# Side-chain replacements in a minibinder against tail completion protein gp17

The binder covers a surface of tail completion protein gp17, from unclassified Massilia, formed by the N-terminal helix, a short strand and a loop that runs from hydrophobic into acidic residues. The target sequence may represent a single domain.

Target sequence: MSVHVSVQAAVGALASGRVFPLVADEDTVVPYVVFQVVGGDPMSFISGDRPGKQERRVQFSVWAKTTLEAHAIAAQIETALCATAELQTEVLTIAVDAFDEVTKYRGARQDFYLFC

Starting binder, 63 residues: NEMLRAMARMVERMMDRVLDAIEEAHEEKQRRDTPAVRRRIRELNRTLRALLRIYLALQRALQ

The two are predicted to dock like this:
Amino acid sequence: MSVHVSVQAAVGALASGRVFPLVADEDTVVPYVVFQVVGGDPMSFISGDRPGKQERRVQFSVWAKTTLEAHAIAAQIETALCATAELQTEVLTIAVDAFDEVTKYRGARQDFYLFC
Amino acid sequence: NEMLRAMARMVERMMDRVLDAIEEAHEEKQRRDTPAVRRRIRELNRTLRALLRIYLALQRALQ
């Protein structure tokens, strides 16, 4: 199962289902979530426990009208990822503030290691 | 049920192809942001959402 399918299964219902890989639709209503693979560990096969899986660094960007709303959704994402045992989630960063200069939306950005 | 598993694998391959196309469209948008590229991304995300809905329904049937 690809990382994108695994992430959508875990968090795809959050933000009213507005969870997109890499790039959101033009004019998407806030709040919405974009996620992207920003790194990975190709040595996951050496463990031998789950052939075909890799540890991947996945960055989640939550966009909303307010910083508080963005962080609330980021917390929901963290909870859902950690509750999905097969992902073996490691929280890599805290959720940090972000600002989209084009849309003027407020954001929260957080990175995780996911084994998928 | 082998039929349902085979269908799920086929849908997963289709989603992978759509994800590749989304990546290509995103790179194009970064180079040249046009209404055509924005429309293509919207259509690809719509297709991916439909495929994901089908995939999750197949997984539920396999439980």

Binder helix 1 initially runs from the target's M1 and S2 across H4 and P21 to L22 and V23. Helix 2 returns from the target's E26 and D25, past F20, to Q8 and V5. All structures and binding outcomes here are predicted, not measured. Each variant is made from, and compared with, the running best.

## D16->L, L19->M and H26->V

Together, D16->L, L19->M and H26->V are predicted to weaken binding greatly. Beforehand, binder L19 rests on target H4 and P21, H26 covers target L22 and V23, and D16 grazes target S2. The variant cannot be placed reliably, leaving the responsible replacement unknown.

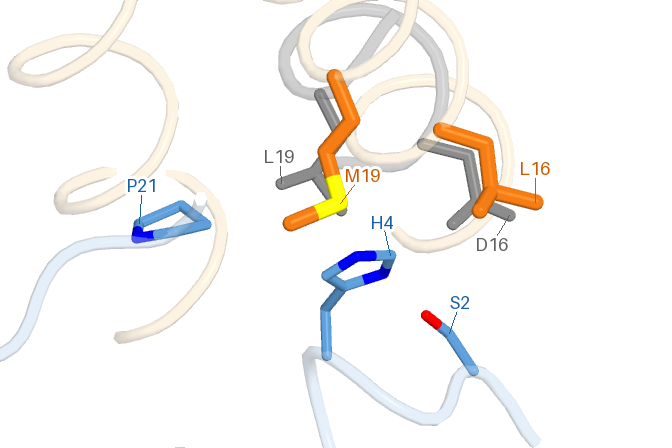
L19->M and D16->L near target S2, H4 and P21, with old side chains gray, new ones orange and target residues blue. In every panel, a dashed line is a polar contact in that particular model; the description keeps to bonds found in a majority of the models.

## D16->E

D16->E is predicted to be tolerated, without gain, and is not kept. The longer side chain retains its charge and only brushes target M1 and S2, much as aspartate brushes S2.

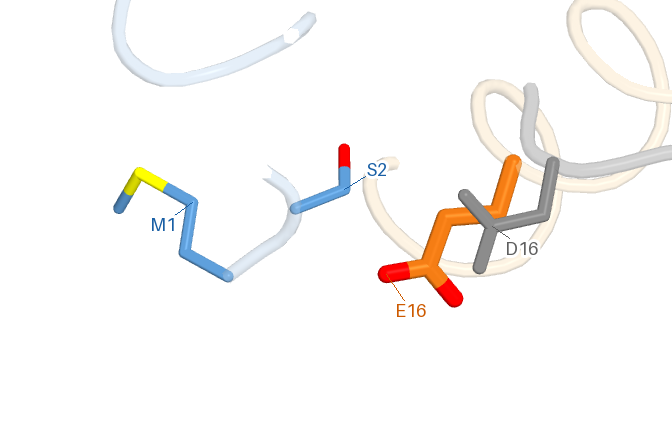
D16->E beside target M1 and S2.

## E12->K, D16->S and R42->K

The predicted effect of E12->K, D16->S and R42->K is strongly negative, and no dependable pose results. Binder E12 originally hydrogen-bonds to the backbone of target M1 and S2. Lysine cannot accept hydrogen bonds, a plausible cause, although the changes beside target S2 and D25 may contribute.

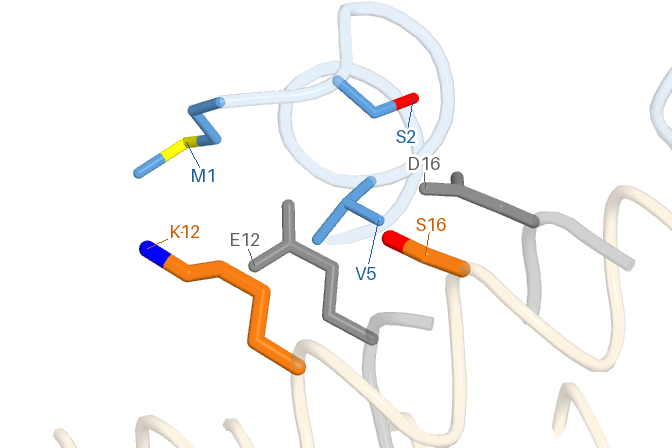
E12->K and D16->S near target M1, S2 and V5.

## E12->N, R49->Y and Y55->D

E12->N, R49->Y and Y55->D are predicted to destabilize the complex severely. Asparagine may fall short of the target backbone, tyrosine adds a ring near target F20, and aspartate brings charge to hydrophobic target M1 and V5. Without a trustworthy pose, these remain possibilities.

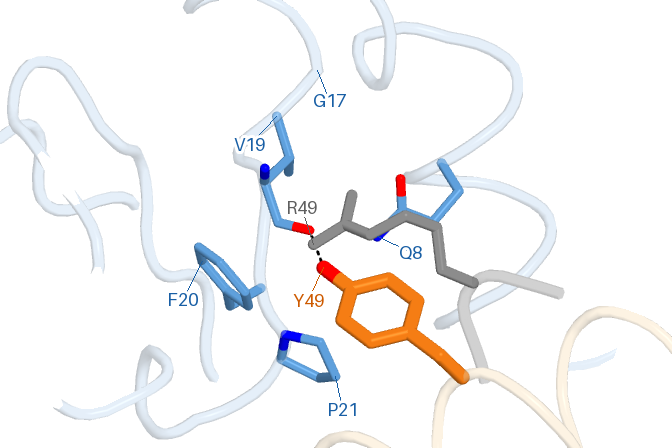
R49->Y near target G17, V19 and F20.

## R38->N, R42->A and R49->H

R38->N, R42->A and R49->H leave predicted binding essentially unchanged and are not retained. Binder position 38 trades its salt bridge with target E26 for a hydrogen bond, while A42 still meets target D25. Binder H49 lies against target F20 and hydrogen-bonds to the V19 backbone, so gains may offset losses.

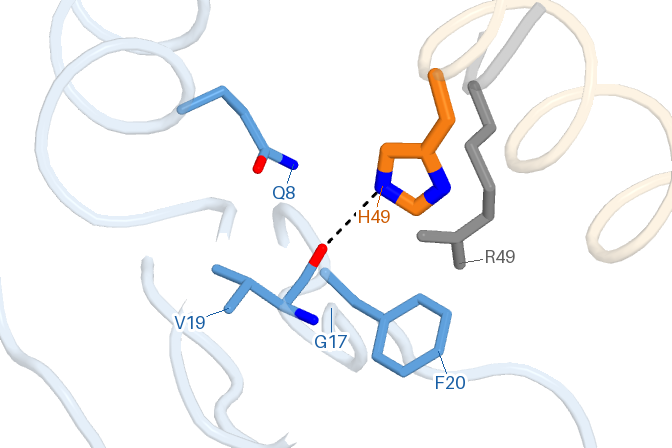
R49->H beside target V19 and F20.

## E23->I, L48->A and L56->F

The variant with E23->I, L48->A and L56->F is predicted to bind about equally well, and the running best stands. Binder I23 keeps contact with target L22, and F56 settles onto target V5 and A9. This may compensate for binder positions 48, 15 and 12 losing their contacts with target P21, V5 and M1, respectively.

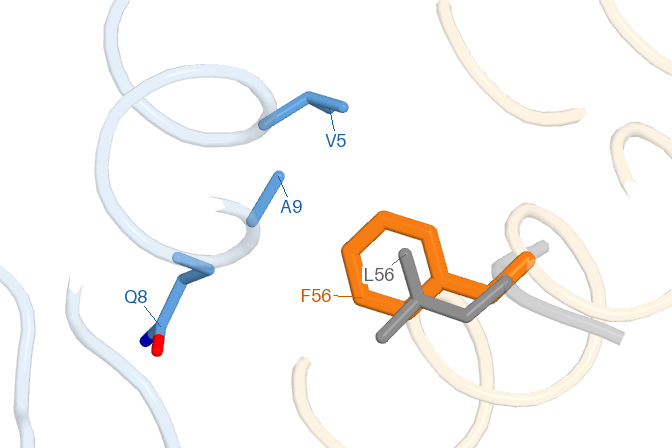
L56->F beside target V5, Q8 and A9.

## H26->P

H26->P is predicted to be highly damaging. Histidine lies against target L22 and V23, whereas the variant has no reliable placement. Proline lacks the backbone hydrogen needed for helical bonding and probably distorts helix 1.

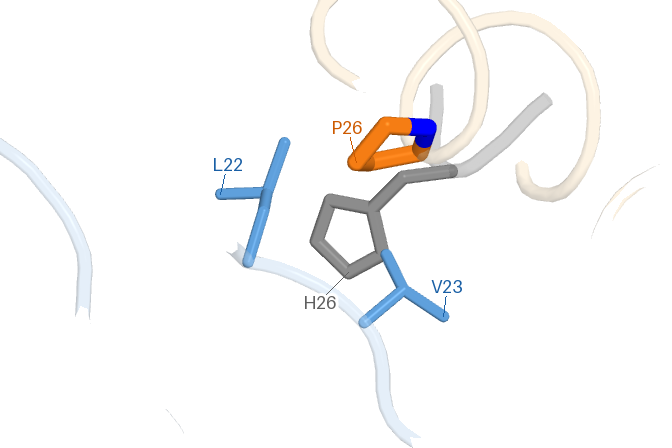
H26->P beside target L22 and V23.

## Y55->D

Y55->D alone is predicted to weaken binding. The tyrosine ring covers target M1 and V5, and with aspartate the pose becomes uncertain. A short, charged side chain probably suits this nonpolar patch poorly.

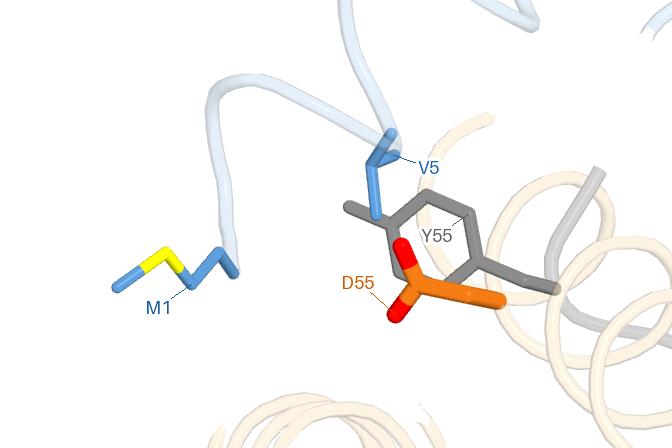
Y55->D beside target M1 and V5.

## M15->H and Y55->V

M15->H with Y55->V is predicted to be advantageous and becomes the running best. Binder H15 preserves contact with target V5, which V55 only skims. Binder Q59 now meets target M1, while E12 loses its hydrogen bond to that residue. These contacts do not clearly explain the gain.

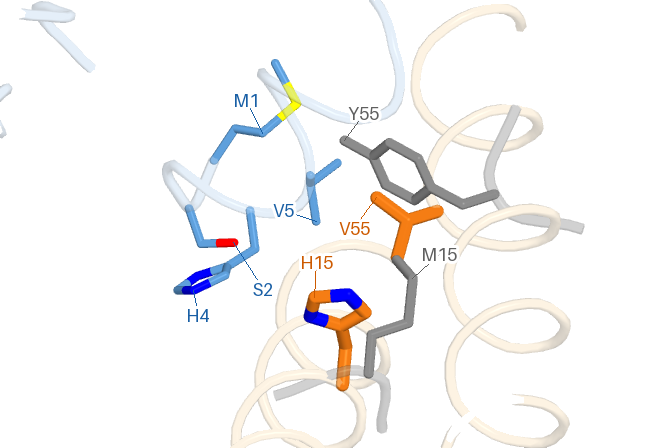
M15->H and Y55->V near target M1, H4 and V5.

## D16->E, L19->F and L56->Q

With D16->E, L19->F and L56->Q, the binder is predicted to bind far worse, and its position is unresolved. Phenylalanine adds bulk at target H4 and P21, and glutamine brings polarity near target V5 and A9. Either could matter, whereas the earlier tolerance of D16->E makes it a less likely cause.

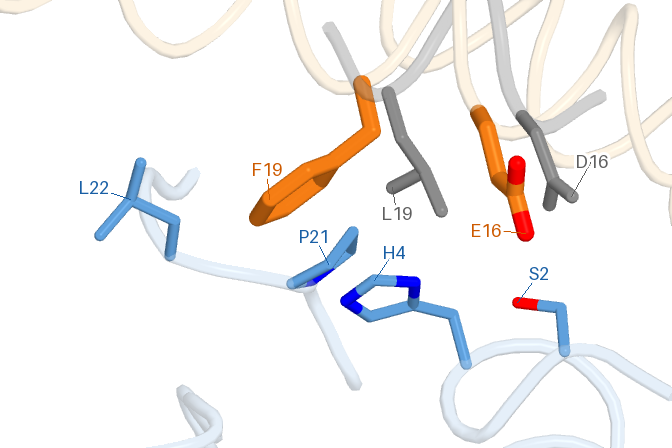
L19->F and D16->E near target S2, H4, P21 and L22.

## N45->S

N45->S is predicted to destabilize the complex greatly. Binder N45 lies against target F20 and hydrogen-bonds to both D25 and the V23 backbone. Serine is probably too short to span these partners, and no credible pose remains.

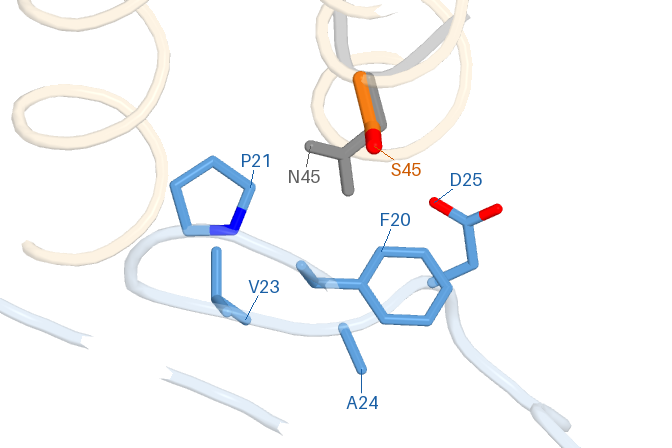
N45->S, laid onto the running best's pose, near target F20, V23 and D25.

## E23->D, V55->R and L56->V

E23->D, V55->R and L56->V have a strongly negative predicted effect. The original residues touch target L22, V5 and A9 only lightly, so lost contacts explain little. Charge beside target V5 may again be unfavorable, but the pose is too uncertain to tell.

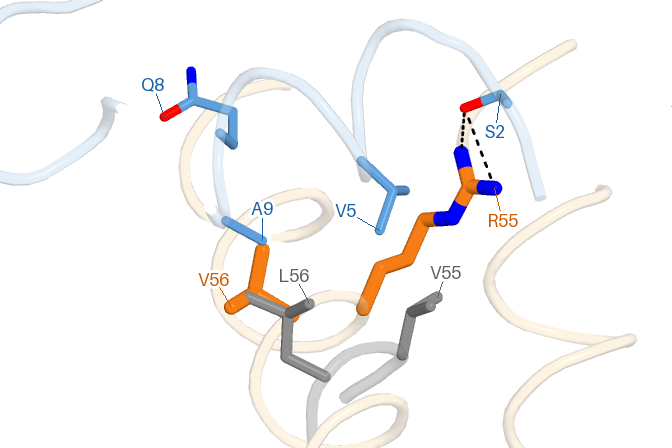
V55->R and L56->V near target V5, Q8 and A9.

## L19->A and R49->E

L19->A with R49->E is predicted to weaken binding sharply, leaving no dependable pose. Alanine probably leaves a gap over target H4 and P21. Glutamate reverses the charge near target G17 and V19 and may share responsibility.

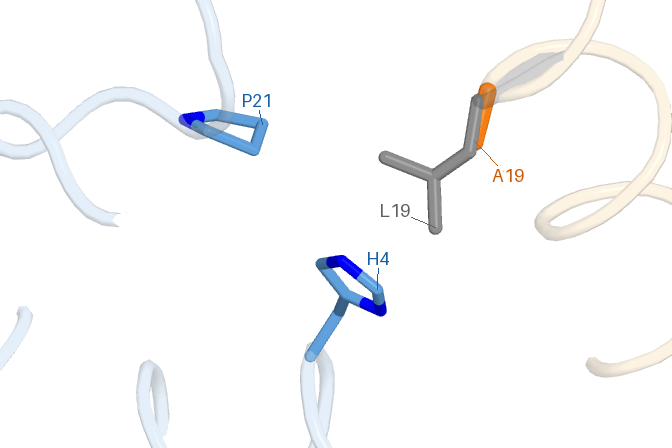
L19->A, laid onto the running best's pose, beside target H4 and P21.

## L19->F, R53->E and A61->L

L19->F, R53->E and A61->L are predicted to stabilize the complex, and all are carried forward. Binder F19 retains target H4 and P21 and also reaches L22, while binder L56 closes onto target A9. Positions 53 and 61 make no lasting target contact, making the ring's broader coverage the likeliest, though unisolated, cause. In hindsight, this casts suspicion on L56->Q in the earlier phenylalanine variant.

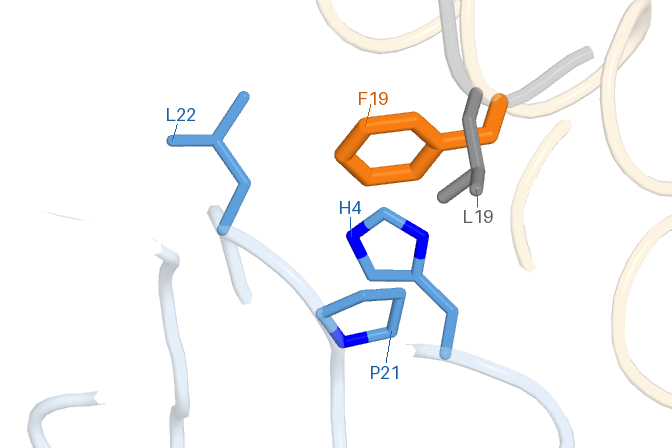
L19->F beside target H4, P21 and L22.

## E12->L, R38->F and L52->E

E12->L, R38->F and L52->E are predicted to be very damaging, and the binder cannot be placed with confidence. Leucine cannot keep the hydrogen bond to the target S2 backbone, nor phenylalanine the salt bridge with target E26. Glutamate adds charge where leucine meets target V5 and Q8. Any of these could contribute.

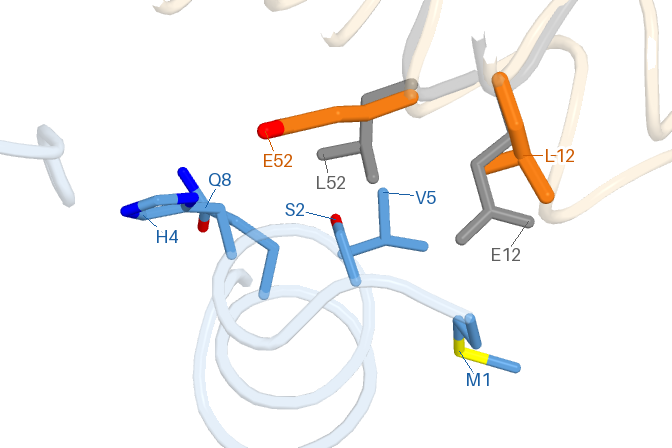
E12->L and L52->E, laid onto the running best's pose, near target S2, V5 and Q8.

## D16->E, H26->A and Q59->K

D16->E, H26->A and Q59->K are predicted to strengthen binding and enter the running best. Alanine, which favors helices, still contacts target L22 and V23. Binder K59 lies against target M1, and binder H15 gains contact with target H4 and a hydrogen bond to Q8. Such gains may outweigh the losses, which include hydrogen bonds from binder positions 12 and 16 to target S2.

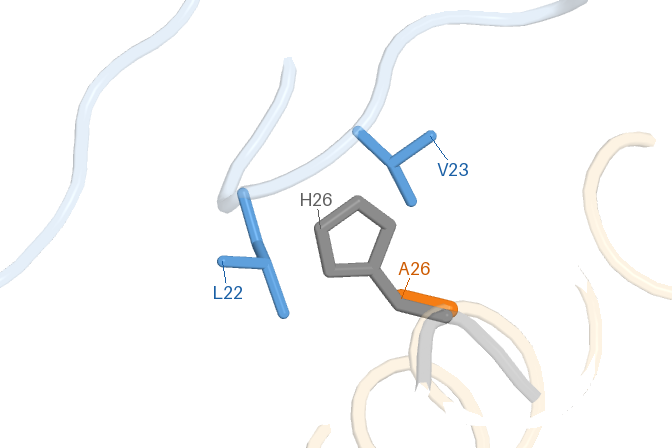
H26->A beside target L22 and V23.

## A26->D and N45->L

The variant carrying A26->D and N45->L is predicted to bind much worse. Leucine cannot form asparagine's hydrogen bonds to target V23 and D25, and aspartate scarcely reaches hydrophobic target L22. The binder shifts, its E12 and H15 losing contacts, which suggests that a mismatch at the loop spreads along the interface.

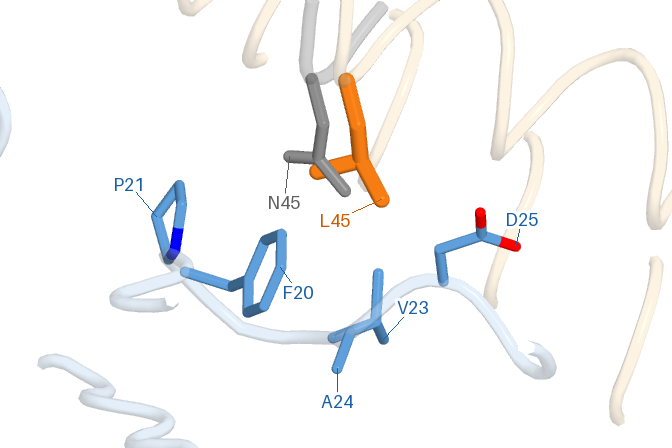
N45->L near target F20, P21, V23 and D25.

## V55->Y

The predicted effect of V55->Y is positive, and it is kept. The restored tyrosine covers target V5, which valine only grazes, and binder E12 regains its hydrogen bond to the target S2 backbone. The earlier gain from M15->H with Y55->V may therefore owe more to histidine, although the surrounding sequence has since changed.

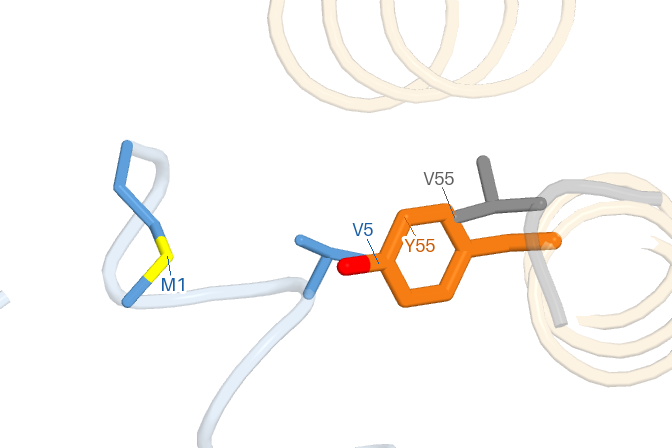
V55->Y beside target M1 and V5.

## E12->V and F19->Y

E12->V with F19->Y is predicted to weaken binding and is not kept. Binder V12 still touches target V5 but loses the hydrogen bond to the S2 backbone. Binder Y19 gains a hydrogen bond to target H4 but gives up L22. Either loss may outweigh the new bond.

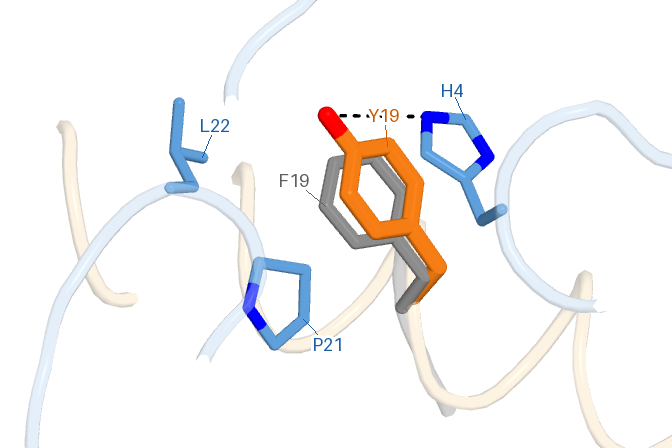
F19->Y beside target H4, P21 and L22.

## The final design and what the target favors

The overall best carries M15->H, D16->E, L19->F, H26->A, R53->E, Q59->K and A61->L, and is predicted to bind far better than the start, with a confidently modelled interface.

Final sequence: NEMLRAMARMVERMHERVFDAIEEAAEEKQRRDTPAVRRRIRELNRTLRALLEIYLALKRLLQ

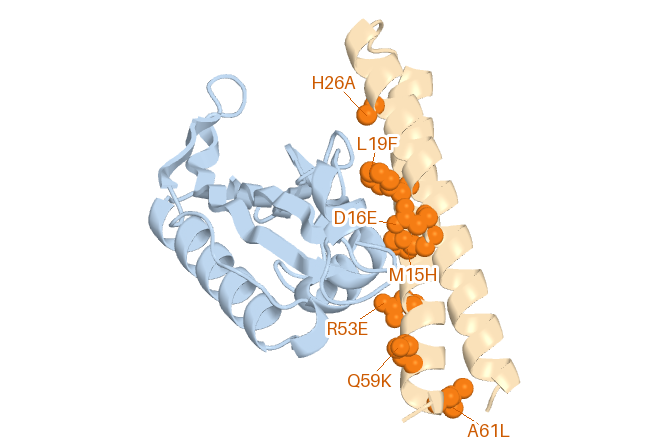
The final complex, with the target pale blue, the binder pale orange and side chains that differ from the start as orange spheres.

At the target's N-terminal end, the predictions favor a hydrogen-bond acceptor, binder E12, for the S2 backbone, with binder H15 and E16 as polar partners for target Q8, S2 and H4. Binder Y55, L52 and L56 supply nonpolar cover for target V5 and A9.

Along the strand and loop, they favor a large hydrophobic residue at binder position 19, over target H4, P21 and L22, and asparagine at 45 to bond with target V23 and D25. Alanine suffices at binder position 26, and the salt bridge to target E26 appears dispensable.

Single replacements argue against proline at 26, serine at 45 and aspartate or valine at 55. Combined replacements also disfavor, less certainly, removing the binder's glutamate at 12, shrinking 19, or making 52 or 56 polar.